# Changing a minibinder against a Burkholderiales acyl dehydratase

The target is an acyl dehydratase from Burkholderiales: MSQSTLIEMPVADLNTLTPGGYFWEDLPVGFKYQTASRTITETDVVAFATLTGDLNRAHVDEEAARNGPFGRRIAHGQLVVSYMAGLNTRTVVNQLLEPSMLALLGTECRFLRPTFIGDTITVNIEVVEARPSSKPDRGIVKFRRNAVSQRGEVLVECMVSMMFKRKEVK

The starting binder is: MDVEAALPDGTPEQQLALRRLFALLRRELGGDEEMAVKMARHIVERSPDASAEALERRFLPDAR

Computed backbone of the complex, before any changes:
């Protein structure tokens, strides 16, 4: 029988959340926020390798990695980038912006240090550029996202450009 | 900070929601209490029929 994990309480309340949203014009350049943390597990790395087909030995072969430059398996850089995006989606800031979000325009990432299985990342996010686009109904925001480990090190830095609808005037 | 002052005519349920959202946002915004209150108020004002629990569930990152 259904072991319902459904929250019994009102779905309609959830559907009315953030009907107007928050617009990029409401976030000044220099605005900063931080995600929750996530531990990168062996399961994450194996699943990502399988999903993407990136089976390079540095990620999936502990014996090979032990003899490699980092002494143990490392997570894919792209896994970390993907998880940074996922952590961002769970922030209140992103949830308020999501109704106005139109497109991811670009991502430029620098892989500064290896991410090991067992590392816990938290993402620090800053608005570094915000401007109207050439189209009259939208703007472009550039975010710097830094994945920081439990050691206090920045592991991955991504510059992410997103397009948003403009706040409706009147 | 007196968070309740941001919504002085709020019901007890709205005041509870405001306090909980403020705590979450204060952490998320690195201690920027002014912006945290502003965003928390924005959410509560636009969700007049939502319980504090429903709003917390919507925005709590580890709710599952």
């Amino acid at each position: 029988m259904s072991q319902s994990t459904l929250i019994e309480m009102p779905v309609a309340d959830l559907n009315t959340l953030t009907p107007g949203g928050y617009f990029w014009e409401d976030l000044p350049v220099g605005f900063k926020y931080q995600t929750a943390s996530r531990t990168i597990t062996e399961t994450d790395v194996v699943a990502f390798a399988t999903l993407t087909g990136d089976l390079n030995r540095a990620h999936v072969d502990e014996e090979a990695a032990r003899n490699g430059p980092f002494g143990r398996r490392i997570a894919h850089g792209q896994l970390v980038v993907s998880y940074m995006a996922g952590l961002n989606t769970r922030t209140v800031v992103n949830q308020l912006l999501e109704p106005s979000m139109l497109a991811l325009l670009g991502t430029e990432c620098r892989f500064l240090r290896p991410t090991f299985i067992g590392d816990t990342i938290t993402v620090n996010i800053e608005v570094v550029e915000a401007r109207p686009s050439s189209k009259p109904d939208r703007g472009i925001v550039k975010f710097r996202r830094n994945a920081v480990s439990q050691r206090g090190e920045v592991l991955v830095e991504c510059m992410v450009s997103m397009m948003f609808k403009r706040k409706e005037v009147k | 900070m007196d968070v309740e002052a941001a919504l002085p005519d709020g019901t007890p349920e709205q005041q509870l929601a405001l306090r909980r959202l403020f705590a979450l946002l204060r952490r998320e915004l690195g201690g920027d209490e002014e912006m945290a209150v502003k965003m928390a108020r924005h959410i509560v004002e636009r969700s007049p029929d939502a319980s504090a629990e429903a709003l917390e569930r919507r925005f709590l990152p580890d709710a599952r």

All structures and outcomes here are predictions from a structural model, and none has been checked by measurement.

## The second helix and its flanks

Is M39F predicted to reduce the binder's affinity for the target?

Yes, it reduces it. Met39, on the binder's second helix, lies against the target's Tyr22, Phe31, Val93 and Leu96. Phenylalanine keeps only Phe31, the binder shifts, and its Leu55 loses the target's Leu17. A flexible methionine probably follows this hydrophobic surface better than a rigid ring can.

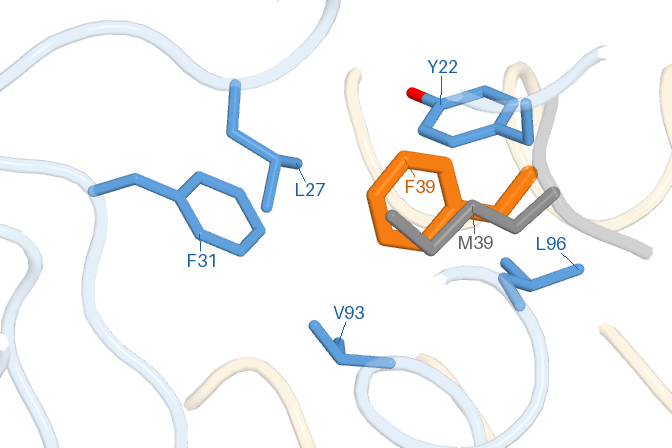
M39F beside target Tyr22, Phe31, Val93 and Leu96, with the old side chain gray, the new one orange and target residues blue. These views use one predicted model apiece and draw its polar contacts as dashes; the discussion ignores those that don't recur across predictions.

Would M39Q with H42Y be expected to make binding worse or better?

Far worse, with no dependable binding position. Glutamine puts a polar amide where Met39 meets hydrophobic side chains, while tyrosine enlarges the binder's His42, which rests on the target's Tyr22. Either change could be responsible.

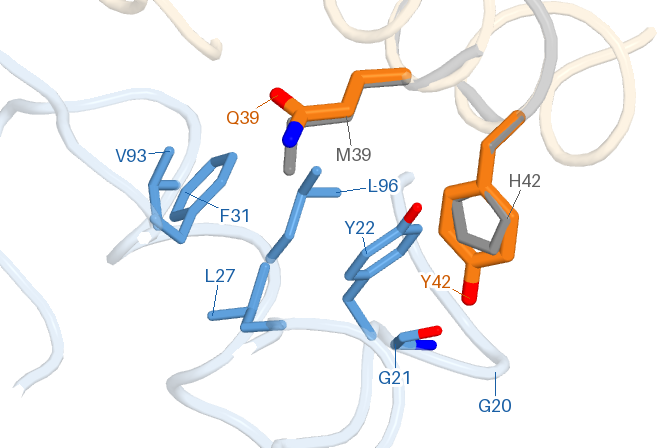
M39Q and H42Y laid onto the earlier pose, near target Tyr22, Phe31, Val93 and Leu96.

Does the L29A and R57F mutant enhance predicted binding?

No, it reduces binding sharply, and the model cannot place it reliably. Leu29, on the binder's first helix, contacts the target's Phe31, while Arg57, on the third helix, only grazes the target's Met9. The mutant shrinks one side chain and trades the other's charge for a ring, and their effects cannot be separated here.

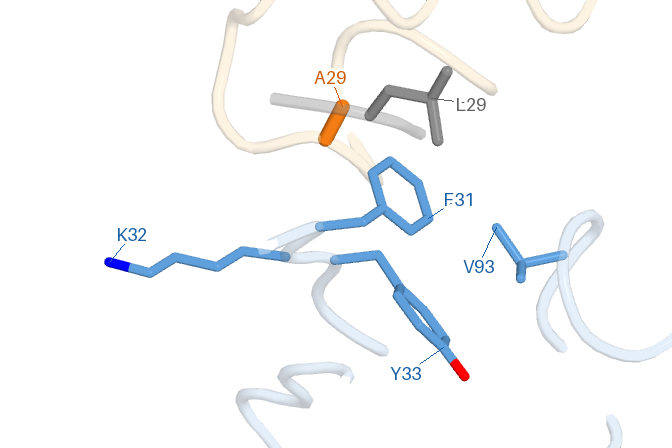
L29A near target Phe31, Lys32, Tyr33 and Val93.

## The outer helices and the 47 loop

Does the K38E and R58Q mutant outperform the current lead, still the starting design, in modelled binding?

No, it underperforms badly and has no settled pose. The binder's Lys38 hardly reaches the target's Tyr22, but its Arg58 lies along the target's Leu14 and Leu17 and hydrogen-bonds to Gln95. Shortening Arg58 may sacrifice those contacts, though the charge reversal at 38 could also matter.

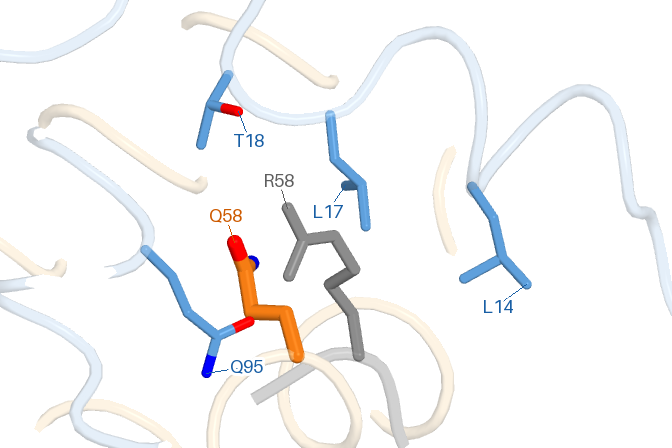
R58Q laid onto the earlier pose, near target Leu14, Leu17 and Gln95.

Can the model tell us whether E28R damages the interface?

Yes, binding likely suffers. Glu28, on the binder's first helix, sits against the target's Thr91 and Val92 and hydrogen-bonds to the backbone of Val92 and Val93. Arginine keeps the backbone-to-backbone bond with the target's Gln34 but turns toward Thr35 and Ala36. The binder's Leu24 and Phe59 also lose the target's Val92, and new contacts elsewhere do not compensate. Glutamate probably suits the site because its carboxylate can accept hydrogen bonds from backbone NH groups.

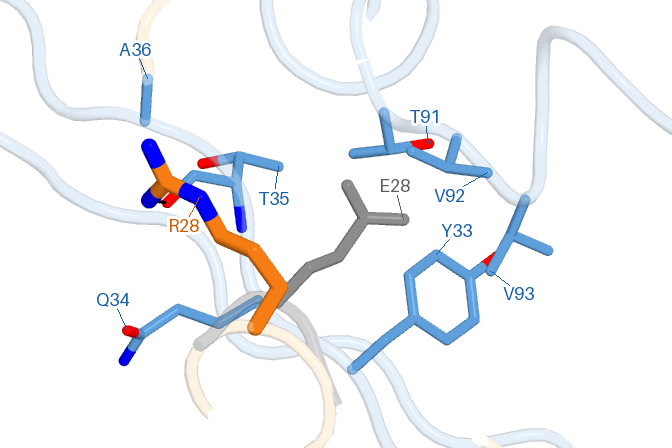
E28R among target Gln34, Thr35, Ala36, Val92 and Val93.

Does the S47N mutant show enhanced predicted affinity over the current lead?

Yes, enhanced. Ser47, in the loop after the binder's second helix, just brushes the target's Leu17. Asparagine rests on the target's Thr18 and hydrogen-bonds to its backbone, while the binder's Arg46 gains a bond to the backbone of the target's Pro19. The longer amide seems to reach polar groups that serine misses. This mutant becomes the current lead.

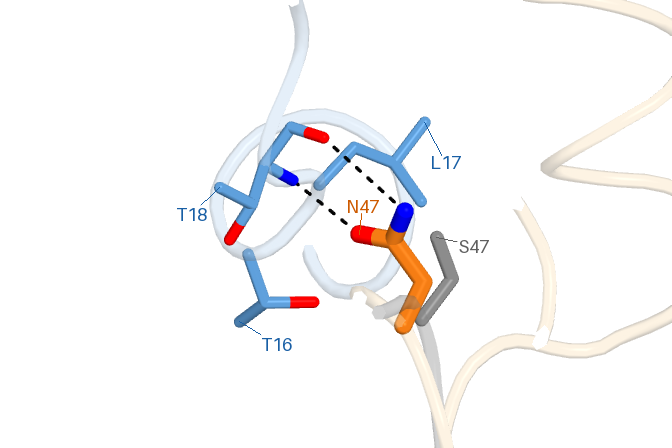
S47N beside target Thr16, Leu17 and Thr18.

Does A54K reduce the binder's computed affinity?

No, it leaves it about as is. Ala54, on the binder's third helix, makes only glancing contact with the target's Leu14 and Leu17. Lysine lies against Leu17, presumably through its hydrocarbon stem, but brings no clear gain and is not kept.

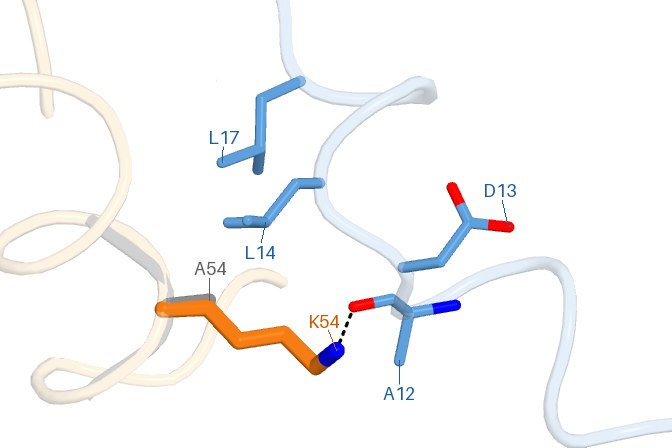
A54K near target Asp13, Leu14 and Leu17.

## Around the target's Val92 and Leu96

Hypothetically, would L24F with M39E make this binder worse or better at binding?

Far worse, by prediction, and no reliable complex emerges. Leu24, on the binder's first helix, touches the target's Val92, where a ring might crowd it. Glutamate at 39 would put a charge against the target's hydrophobic Phe31, Val93 and Leu96. That fits the other results at 39, although the ring at 24 may share the blame.

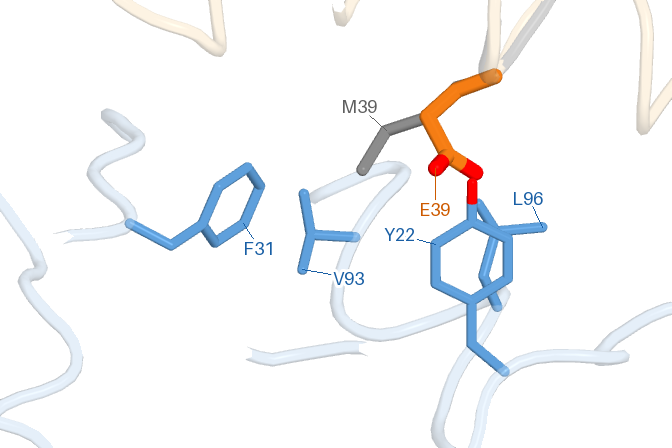
M39E laid onto the earlier pose, near target Tyr22, Phe31, Val93 and Leu96.

Is the E28D and A63I mutant expected to enhance binding?

No, it reduces binding. Aspartate keeps the backbone bond to the target's Gln34 but loses Glu28's contacts with Thr91, Val92 and Val93. The binder's Ile43 also leaves the target's Leu96, which the binder's His42 now touches. Position 63, in the binder's tail, has no lasting target contact with either residue. The shorter acid is thus the likelier cause, suggesting that charge without reach is not enough.

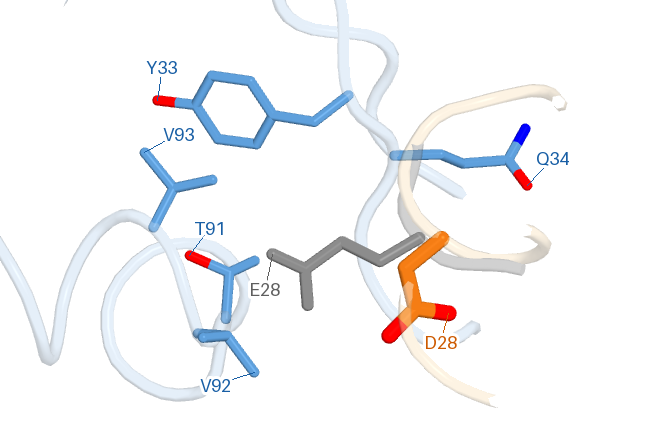
E28D near target Gln34, Thr91, Val92 and Val93.

Does the I43R mutant outperform the current lead in predicted binding?

No, it falls far behind, and the model finds no convincing placement. Ile43, on the binder's second helix, meets the target's Leu96. Replacing a compact hydrophobic side chain with a long, charged one probably disrupts that contact, and may also unsettle the binder's own helix packing.

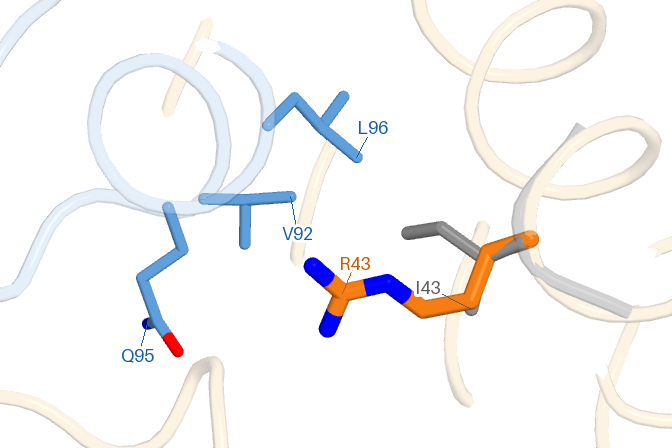
I43R laid onto the earlier pose, near target Val92, Gln95 and Leu96.

## The binder's loops and neighbouring helices

Does the model suggest that D62E damages the interface?

No, binding likely holds. Asp62, in the binder's tail, forms a salt bridge with the target's Arg90, whereas glutamate scarcely touches it. The bridge therefore seems to contribute little, perhaps because the tail is mobile. The current lead keeps Asp62.

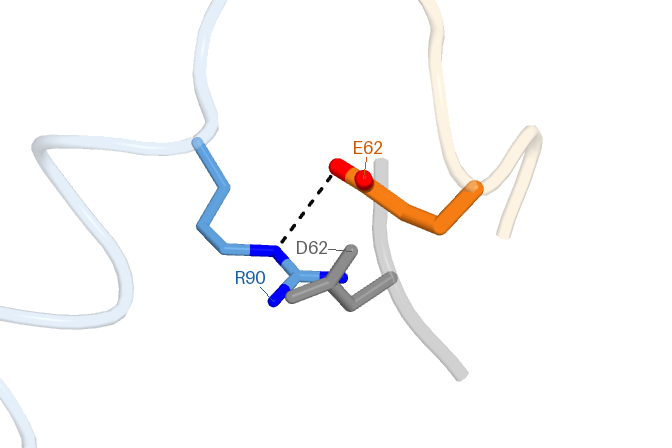
D62E beside target Arg90.

Does the G30M and A54L mutant show enhanced modelled affinity over the current lead?

Yes, enhanced. Gly30, in the loop after the binder's first helix, has no consistent target contact, but methionine lies across the target's strand at Lys32, Tyr33 and Gln34. Leucine at 54 reaches the target's Asp13, Leu14 and Leu17, and the binder's Arg58 picks up Leu14. Both changes plausibly bury more surface, though neither can take sole credit. Both pass into the current lead.

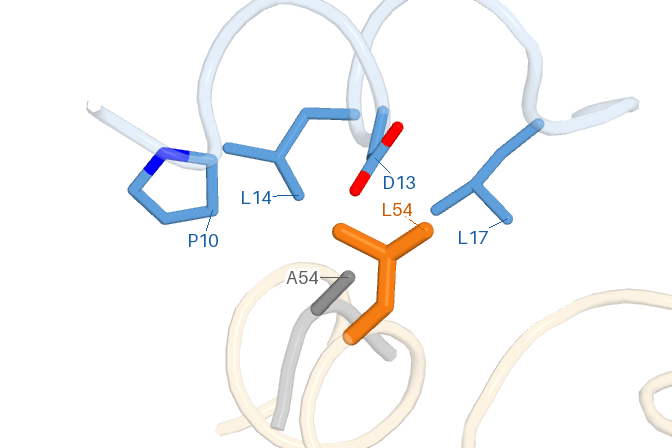
A54L near target Asp13, Leu14 and Leu17.

Are L29A and L60F together predicted to reduce affinity?

No, they raise it. Alanine at 29 still touches the target's Phe31. Leu60, just past the binder's third helix, lacks a regular target contact, while phenylalanine reaches the target's Val92. The binder's Arg46 gains a bond to the backbone of the target's Gly20, and its Met39 loses Phe31. The added hydrophobic contact may explain the gain, but the changes are not tested apart. Since alanine is tolerated here, the earlier result with L29A may reflect R57F or the different background. This mutant is now the current lead.

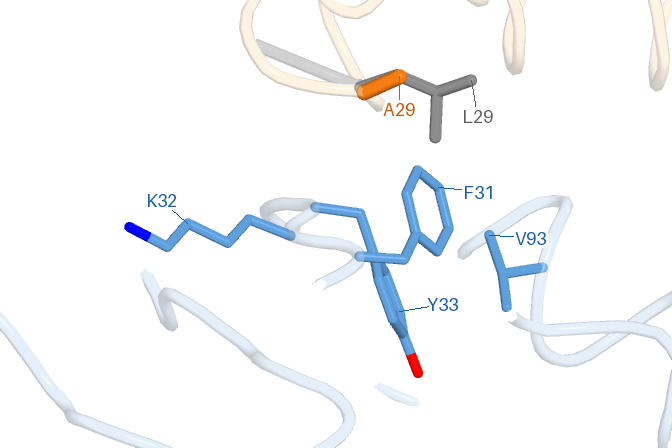
L29A beside target Phe31, Lys32, Tyr33 and Val93.

Would L25F with D32R be expected to make this binder worse or better?

Far worse, with no trustworthy pose. Leu25, on the binder's first helix, touches the target's Val92, and Asp32, in the following loop, touches the target's Phe31. Crowding by the ring or disruption by the longer, oppositely charged arginine could each explain the loss.

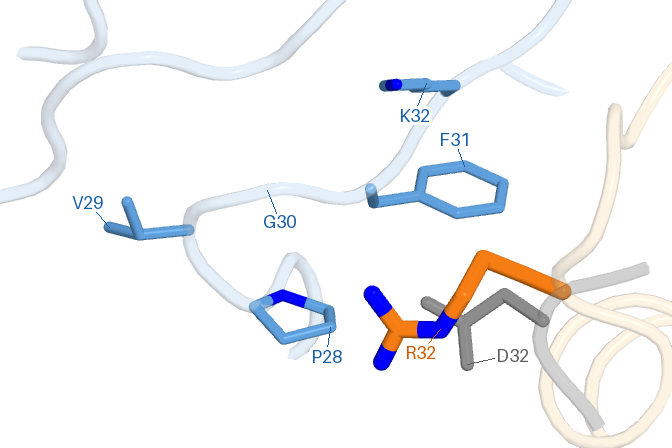
D32R near target Pro28, Phe31 and Lys32.

## The target's Gly20 loop and Gln34 strand

Does the H42Y and L54A mutant enhance computed binding?

No, it reduces binding. In the current lead, His42 hydrogen-bonds to the backbone of the target's Gly20 and rests on Gly21, Tyr22 and Leu96. Tyrosine loses that bond and meets the target's Leu17, Phe23 and Leu96 as the binder shifts. The binder's Met39 trades the target's Tyr22 for Phe23, and its Arg46 loses Thr18 and Pro19. Alanine at 54 also gives up leucine's contacts with the target's Ala12, Leu14 and Leu17. Both changes may contribute.

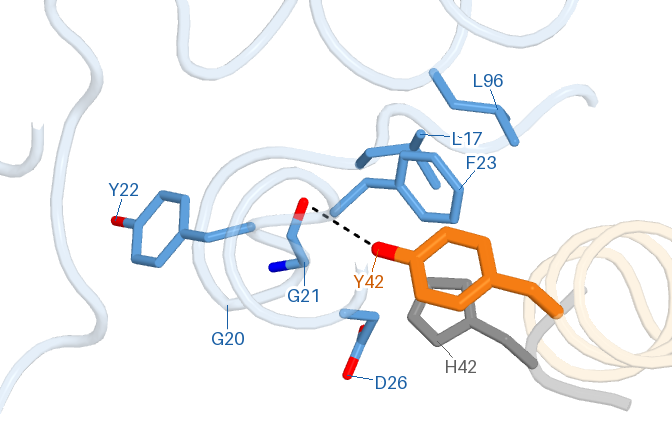
H42Y among target Leu17, Gly20, Tyr22, Phe23 and Leu96.

Does the E28S mutant outperform the current lead in predicted binding?

No, it underperforms. Serine retains just the backbone bond to the target's Gln34, losing Glu28's hold on Thr91, Val92 and Val93, and the binder's Met39 slips off Val93. New contacts from the binder's Asp62 to the target's Ala36 and Arg90 do not offset this. Together with the arginine and aspartate results, this suggests the site needs both glutamate's length and its ability to accept hydrogen bonds.

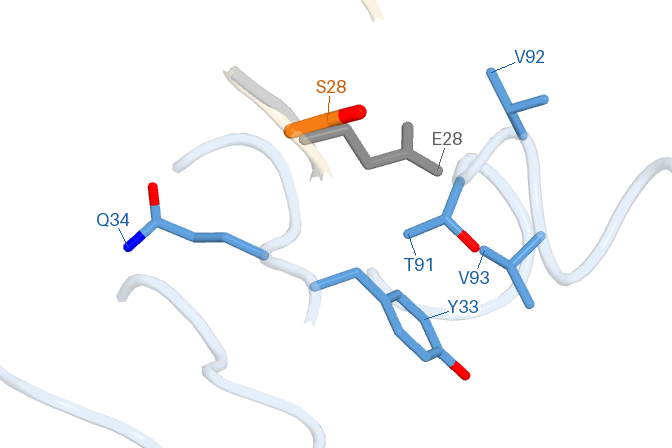
E28S near target Gln34, Thr91, Val92 and Val93.

## The whole interface

The best design combines S47N, G30M, A54L, L29A and L60F. It is predicted to bind far better than the starting design, with a confidently modelled interface.

Its sequence is: MDVEAALPDGTPEQQLALRRLFALLRREAMGDEEMAVKMARHIVERNPDASAELLERRFFPDAR

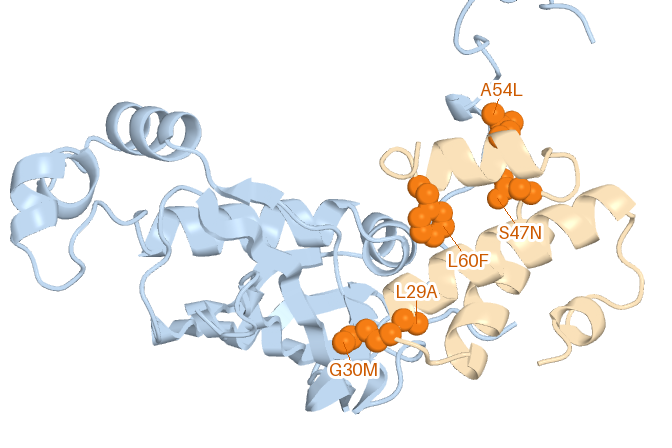
The final complex, with the target pale blue, the binder pale orange and side chains that differ from the start as orange spheres.

The predictions favor hydrophobic cover for the target's Tyr22, Val92, Val93 and Leu96. The binder supplies a flexible methionine at 39, with Leu25, Phe59 and Phe60 around the target's Val92, and isoleucine is preferred to arginine at 43. At the edges, the favored design sets Met30 on the target's Lys32 to Gln34 strand and Leu54 against its Leu14 and Leu17, while alanine suffices at 29.

They also favor polar side chains that reach the target's backbone: Glu28 to Val92 and Val93, Asn47 to Thr18, and His42 and Arg46 to the loop at Pro19 and Gly20. The binder's Arg58, bonded to the target's Gln95, looks worth keeping, whereas the salt bridge from Asp62 appears dispensable.

The clearest things to avoid, by these predictions, are shortening Glu28 or reversing its charge, a rigid ring at 39, and arginine at 43. Polar residues at 39, glutamine at 58, tyrosine at 42, arginine at 32 and phenylalanine at 24, 25 or 57 also warrant caution, though each is tested only alongside another change.